# Designing a minibinder against a bacterial HicB family protein

Target, a HicB family protein from bacteria: MNAEFTAIIEAATEGGYWAICPEIPGANGQGETVEEAKESLKNAIKLIFEDRLADIRRGLPKEAIEDKISISIP

Starting binder, 78 residues: MSKSERDYRDRRRLARLEEGLPTLRRIYDRLQDRIAEAKNNGENSEAVLEALESKAEKVRKHIKQLEKQIRRVRRALQ

Predicted structure:
Amino acid sequence: MNAEFTAIIEAATEGGYWAICPEIPGANGQGETVEEAKESLKNAIKLIFEDRLADIRRGLPKEAIEDKISISIP
Amino acid sequence: MSKSERDYRDRRRLARLEEGLPTLRRIYDRLQDRIAEAKNNGENSEAVLEALESKAEKVRKHIKQLEKQIRRVRRALQ
């Protein structure tokens, strides 16, 4: 199953690039090139997901079920 | 590009930067708590502590980058 994220990359008015992921509010990336901005954004997304999962896992009751789901987006 | 159109783009960018900053700060604070807990509870895994500290430094650097960009954009908008 494909789980891709959208990157919107724009040139910054002062030079370089900035990037966001519309699916993940708060994720920001930047760099001198498009590729650097994308890599920066991917790292931010990883940090956000890892934090959210770690935070939720600390508070889980023992009856909770953790499982995986996959979706296809056309 | 006109000043009006440039300001519109800068306001959009500012909104996204300001949305991202508290997210990263929260992540950083949680990482610092985990590091302190690992030290105080006699956590014996040096690799775990090193990984947490490395991640916190990456988050810290990202925060500084966002703060810098926010100052730049605010200055441009006056």

The site has a strand and loop region, where target W18, I20, N28 and Q30 lie near the acidic E10 and E14. It continues across the target's P25 to A27 loop onto a helix bearing the hydrophobic L47 and I48 and the charged E50, D51, D55 and R58. The binder covers this surface with two helices.

All structures and outcomes here come from computation, and none is a measurement. Each design is made by editing the running best binder.

## Design 1: R13I, G20Y, I27Y

With R13I, G20Y and I27Y in helix 1, the binder is predicted to bind much more weakly than the starting design. Originally, R13 forms a salt bridge with target E14 and lies against target W18, G20 grazes target G26 and N28, and I27 rests on target I48 and D51. The variant cannot be placed reliably on the target. Lost charge pairing and crowding by the tyrosines are both plausible causes, and the edits are dropped.

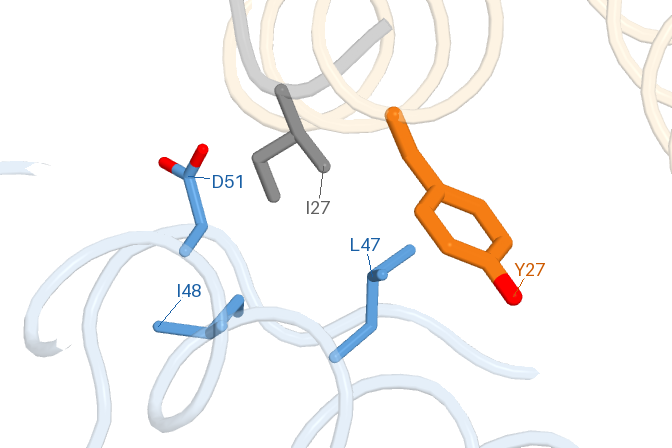
I27Y beside target L47, I48 and D51, with the old side chain gray, the new one orange and target residues blue. Only one of the repeated predictions is pictured each time, with dashes for its possible hydrogen bonds; the text follows the consensus of the predictions, so the two can differ.

## Design 2: R30H

R30H, in helix 1, leaves predicted binding about as it is. The arginine forms salt bridges with target D51 and D55, whereas histidine touches both and hydrogen-bonds to D51. Binder R34 loses its close approach to the like-charged target R58, while binder H62 and L66 lose contacts with target N28. These changes may offset each other. The starting design remains the running best.

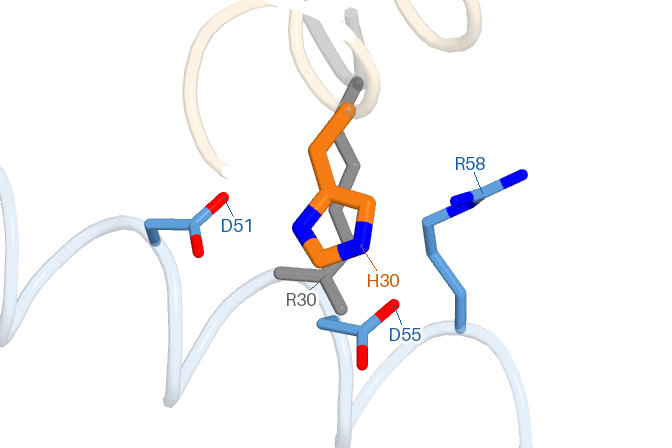
R30H with target D51, D55 and R58.

## Design 3: I27V

The binder with I27V is a stronger predicted hit than the running best. Isoleucine at this helix 1 position contacts target I48 and D51, and valine, one carbon smaller, contacts only D51 in this model. Binder T23 now reaches target G26, and binder R34 is no longer close to target R58. The smaller side chain may let the helix settle more comfortably. I27V is carried forward.

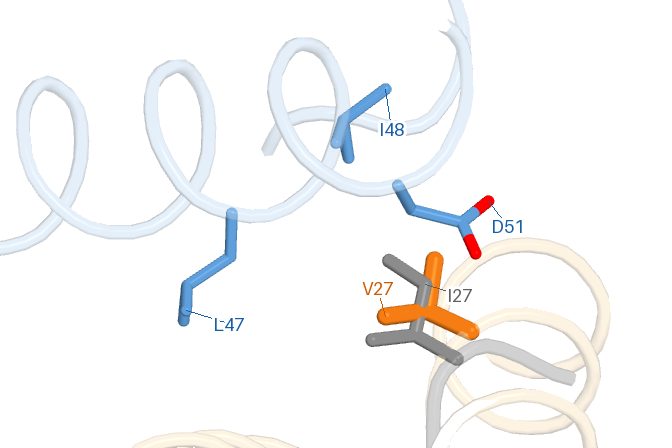
I27V with target L47, I48 and D51.

## Design 4: K55W, Q69N

With K55W and Q69N in helix 2, the binder is expected to bind much more weakly than the running best. Tryptophan keeps the lysine's contact with target L47 but cannot replace its salt bridge to target E50. Residue 69 shifts from target Q30 to W18. On helix 1, R12 and R13 also lose their salt bridges to target E10 and E14. Lost charge pairing is a likely cause, though neither edit can be blamed alone. Both are dropped.

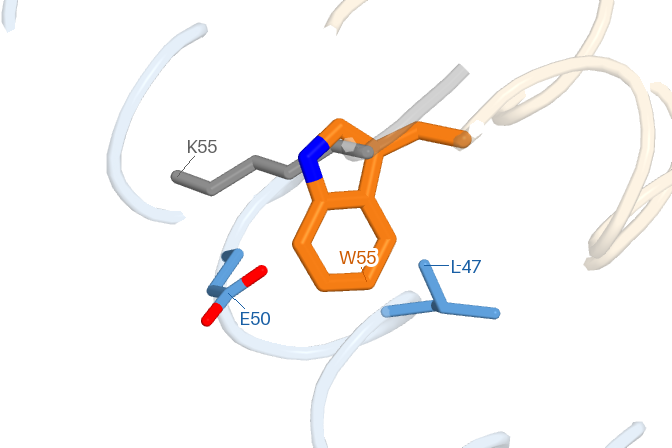
K55W with target L47 and E50.

## Design 5: L66Y, Q69D

What L66Y and Q69D do to predicted binding is strengthen it. On helix 2, leucine simply rests against target N28, while tyrosine keeps that contact and adds hydrogen bonds to the backbone of target G26 and N28. Aspartate gives up the glutamine's contact with target Q30 and sits near the like-charged target E14. The tyrosine hydroxyl therefore looks the likelier benefit, but the edits are not tested separately. Both are carried forward.

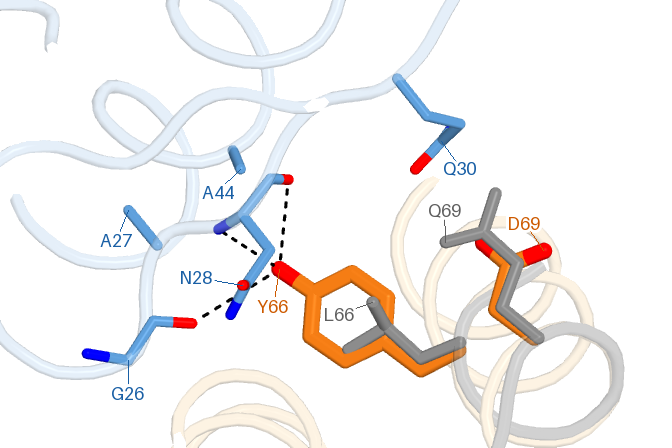
L66Y and Q69D with target G26, A27, N28, Q30 and A44.

## Design 6: L17I, L24A

The binder with L17I and L24A is a much weaker predicted hit than the running best. These helix 1 leucines cover target N28 and I48, respectively. Isoleucine, which branches closer to the backbone, hardly reaches N28, and alanine makes no consistent target contact. Binder K55 also loses its contact with target L47. Looser packing probably explains the decline, and both leucines stay.

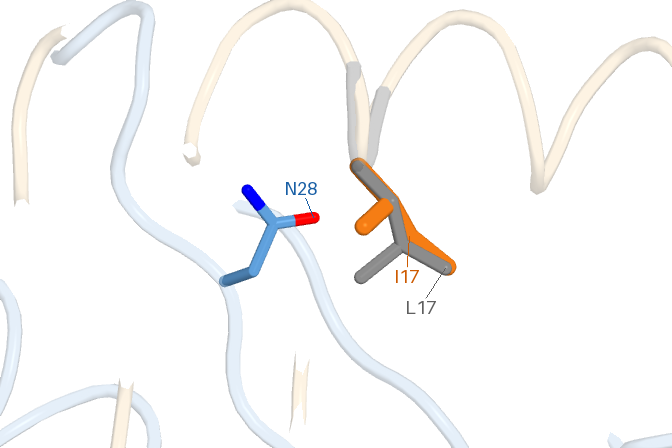
L17I with target N28.

## Design 7: L17F

With L17F alone, the binder is predicted to bind more weakly than the running best. Phenylalanine keeps the leucine's contact with target N28 and adds target W18, but binder D10 and Q65 lose their packing against target T13 and Q30. Making room for the ring may disturb the fit elsewhere, so an added contact need not be a net gain. L17 is retained.

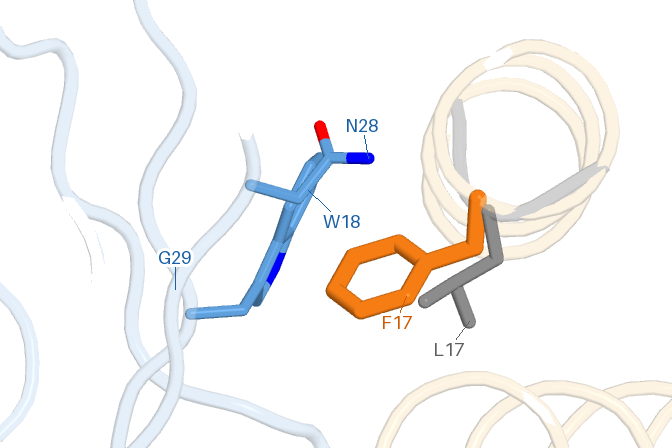
L17F with target W18, N28 and G29.

## Design 8: T23Y, Q65Y

T23Y in helix 1 and Q65Y in helix 2 together weaken modelled binding sharply. The tyrosines meet the same partners as the residues they replace: target G26 and I48 for position 23, and target Q30 for position 65. The only loss is the packing of binder D10 against target T13, so the contacts do not explain so large a drop. Neither edit is kept.

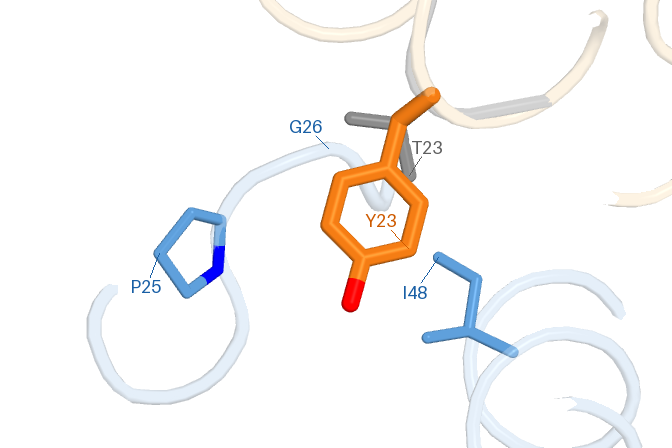
T23Y with target P25, G26 and I48.

## Design 9: R9Q

The binder with R9Q is predicted to be a comparable hit to the running best. Arginine at this helix 1 position leans on target T13 without forming a salt bridge, and glutamine only brushes target E10. The original contact appears to contribute little. The running best is unchanged.

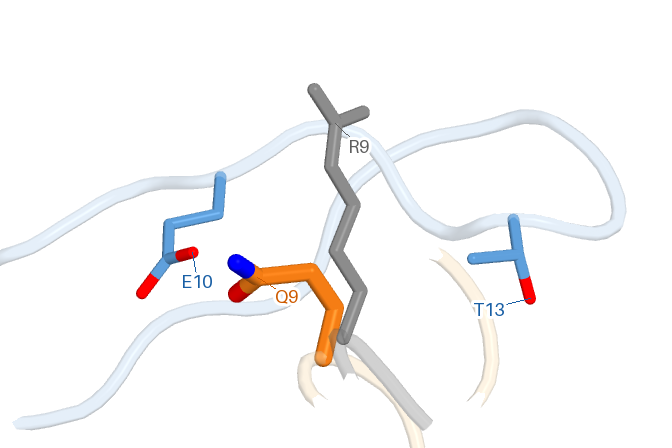
R9Q with target E10 and T13.

## Design 10: R30H

With R30H, now alongside V27, Y66 and D69, the binder is expected to bind about as strongly as the running best. Here arginine forms a salt bridge with target D51 and lies against target D55. Histidine touches both and hydrogen-bonds to D51, which seems an adequate substitute for the charge pair. The edit is not adopted.

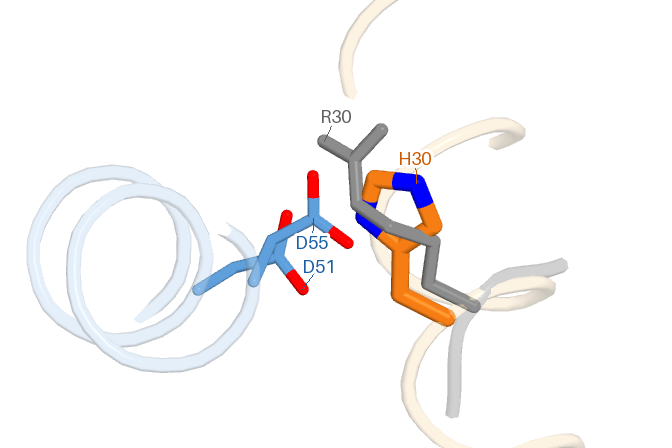
R30H with target D51 and D55.

## Design 11: R12D, R13F, K55N

What R12D, R13F and K55N do to predicted binding is weaken it greatly. The original residues pair with target E10, E14 and E50, respectively, and all those salt bridges disappear. Aspartate finds no stable partner, phenylalanine lies against target W18 and I20, and asparagine still touches target L47. Binder R16 also loses its backbone hydrogen bond to target N28. Aromatic packing apparently cannot make up for these polar losses, and the edits are dropped.

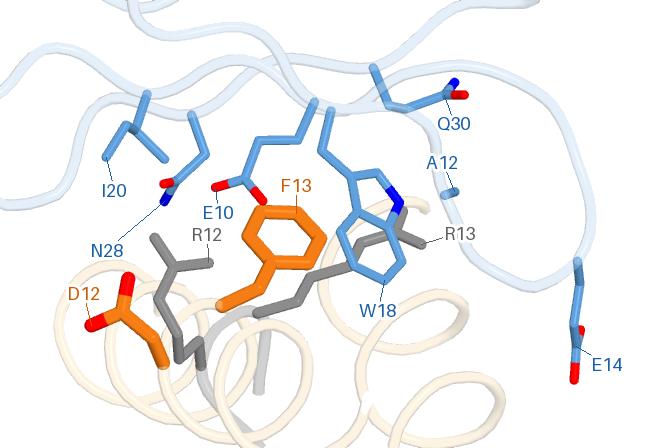
R13F and R12D with target E10, E14, W18, I20 and nearby residues.

## Design 12: R16H, R30H

The binder with R16H and R30H is a comparable hit to the running best in the prediction. H16 reproduces the arginine's contacts from helix 1, lying against target W18 and I20 and keeping the backbone hydrogen bond to target N28. H30 again hydrogen-bonds to target D51 in place of a salt bridge. Position 16 seems to depend more on packing and hydrogen bonding than on charge. The running best stays.

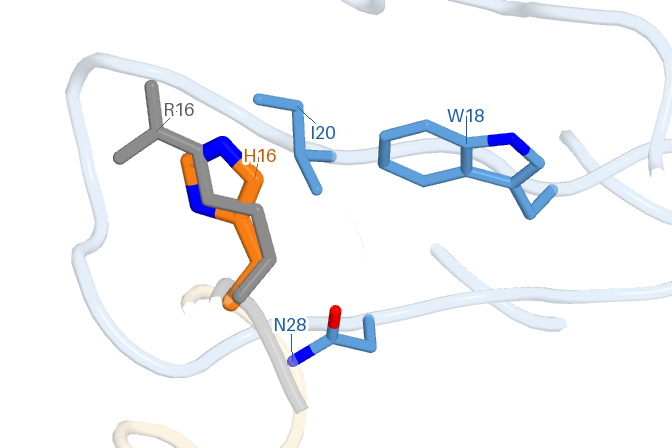
R16H with target W18, I20 and N28.

## Design 13: T23K, V27Y

With T23K and V27Y, the binder is predicted to bind much more weakly than the running best. T23 and V27 sit a turn apart on helix 1, the first against target G26 and I48, the second against target I48 and D51. The variant has no dependable binding geometry, so its contacts are unknown. The same happens with Y27 in design 1, suggesting limited room, although both designs include other edits. Neither edit is kept.

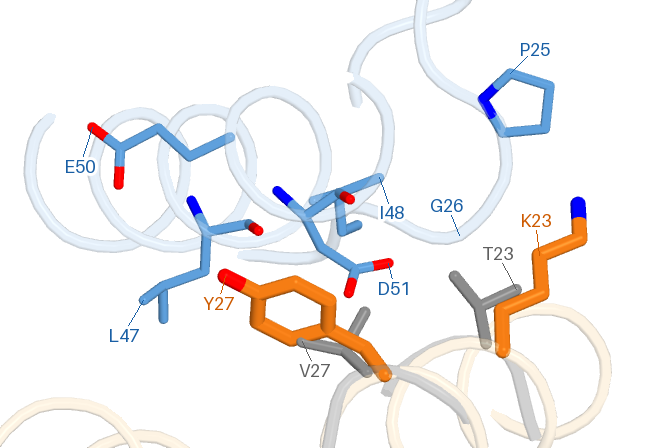
T23K and V27Y, laid onto the earlier design's pose, with target P25, G26, L47, I48, E50 and D51.

## Design 14: R30N

R30N leaves computed binding essentially as it is. Asparagine replaces the salt bridge to target D51 with a hydrogen bond and close contact, and it no longer reaches target D55. Together with the histidine variants, this suggests that a polar partner for D51 is enough here. The edit is not carried forward.

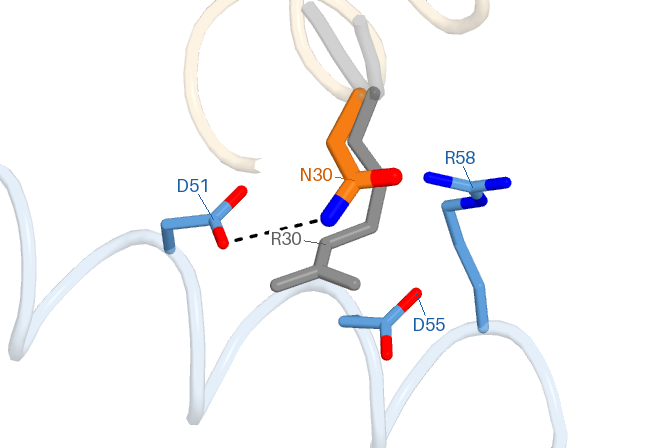
R30N with target D51, D55 and R58.

## Design 15: R6K, R30H, H62I

The binder with R6K, R30H and H62I is a stronger predicted hit than the running best. Near the start of helix 1, lysine keeps the arginine's contact with target T13, and further along H30 makes its usual hydrogen bond to target D51. On helix 2, H62 rests on target A44, whereas isoleucine only skims target A44 and L47.

At target G26, binder E19 gains a contact and binder Y66 loses a hydrogen bond. R30H alone is neutral in designs 2 and 10, which points to the other edits or to the combination, but the contacts offer no clear explanation. All three are carried forward.

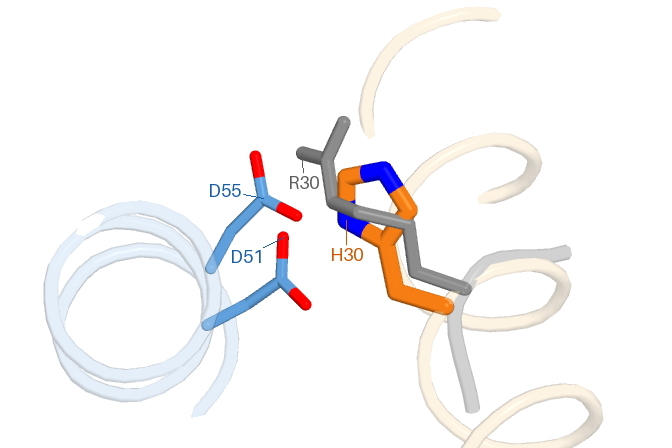
R30H beside target D51 and D55.

## Design 16: R16Y, G20Q, E37D

With R16Y, G20Q and E37D in helix 1, the binder is expected to bind much more weakly than the running best. Tyrosine stays on target W18 and I20 but loses the backbone hydrogen bond to target N28. Aspartate preserves the salt bridge to target R58. Where glycine scarcely met the target, glutamine presses against target G26, A27 and N28 and hydrogen-bonds to N28.

Meanwhile, binder L17 loses contact with target N28, and binder L24 and V27 with target I48. A side chain at position 20 may prop the helix away from the surface, though that edit is not isolated. The edits are dropped.

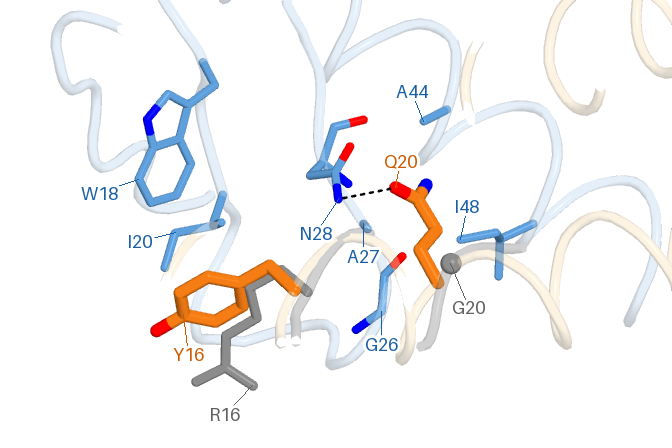
R16Y and G20Q with target W18, I20, G26, A27, N28, A44 and I48.

## Design 17: K6S, E19L

What K6S and E19L do to modelled binding is weaken it. In helix 1, the short serine gives up most of the lysine's contact with target T13, and leucine keeps the glutamate's contact with target P25 but not G26. Binder D10 and R16 also lose packing against target T13 and W18. These small losses may add up, and neither edit is kept.

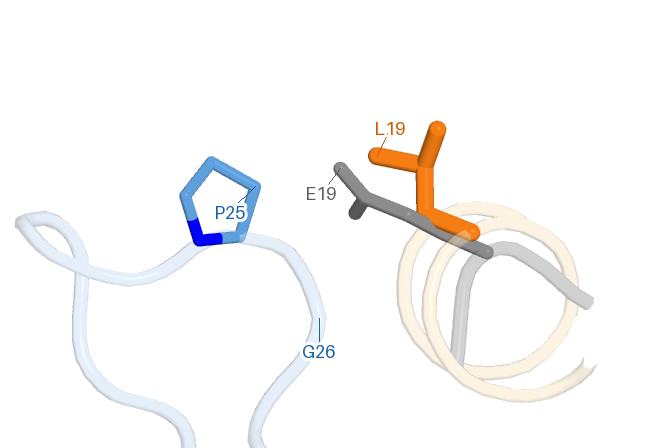
E19L with target P25 and G26.

## Design 18: R13E, R34Q, Q65Y

The binder with R13E, R34Q and Q65Y is a much weaker predicted hit than the running best. Reversing the charge at position 13 removes the salt bridge to target E14 and most of the contact with target W18. Q34 retains little of the arginine's contact with target R58, and Y65 loses the glutamine's contact with target Q30. The charge reversal is a plausible cause, but any of the edits may contribute. All are dropped.

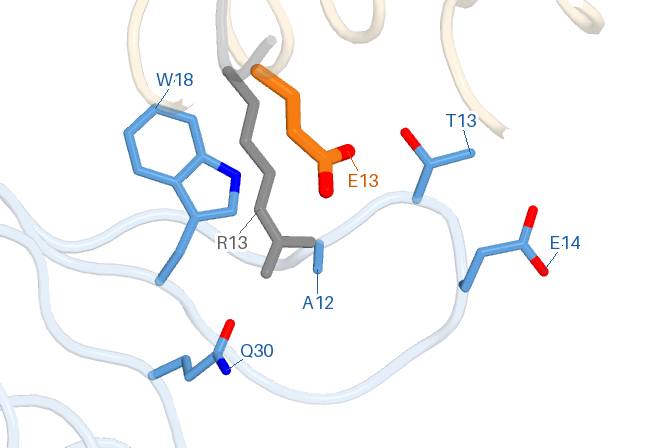
R13E with target A12, T13, E14, W18 and Q30.

## The overall best design

Design 15 is the overall best, carrying R6K, I27V, R30H, H62I, L66Y and Q69D. It is predicted to bind much more strongly than the starting design, and its interface is modelled with confidence.

Final sequence: MSKSEKDYRDRRRLARLEEGLPTLRRVYDHLQDRIAEAKNNGENSEAVLEALESKAEKVRKIIKQYEKDIRRVRRALQ

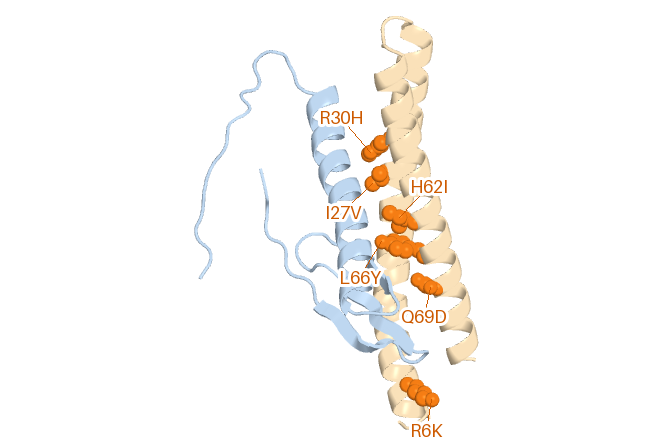
The final complex, with the target pale blue, the binder pale orange and side chains that differ from the start as orange spheres.

## What this target wants from a binder

The predictions favor positive side chains at binder positions 12, 13 and 55, facing target E10, E14 and E50. In the middle of the interface they favor a close fit: leucines at 17 and 24 against target N28 and I48, glycine at 20, and compact threonine and valine at 23 and 27. Tyrosine at 66, introduced together with D69, supplies a hydrogen bond to the backbone of target N28. Of these preferences, only valine over isoleucine at 27 and leucine over phenylalanine at 17 rest on single edits.

Other binder positions look more tolerant. Position 30 accepts arginine, histidine or asparagine as a partner for target D51, position 16 accepts a histidine that preserves its packing and hydrogen bond, and position 9 accepts glutamine.

The predictions disfavor designs that remove the salt bridges to the target's glutamates, shorten L24, or add bulk at binder positions 17, 20, 23, 27 or 65. New contacts count for little when established ones are lost around them.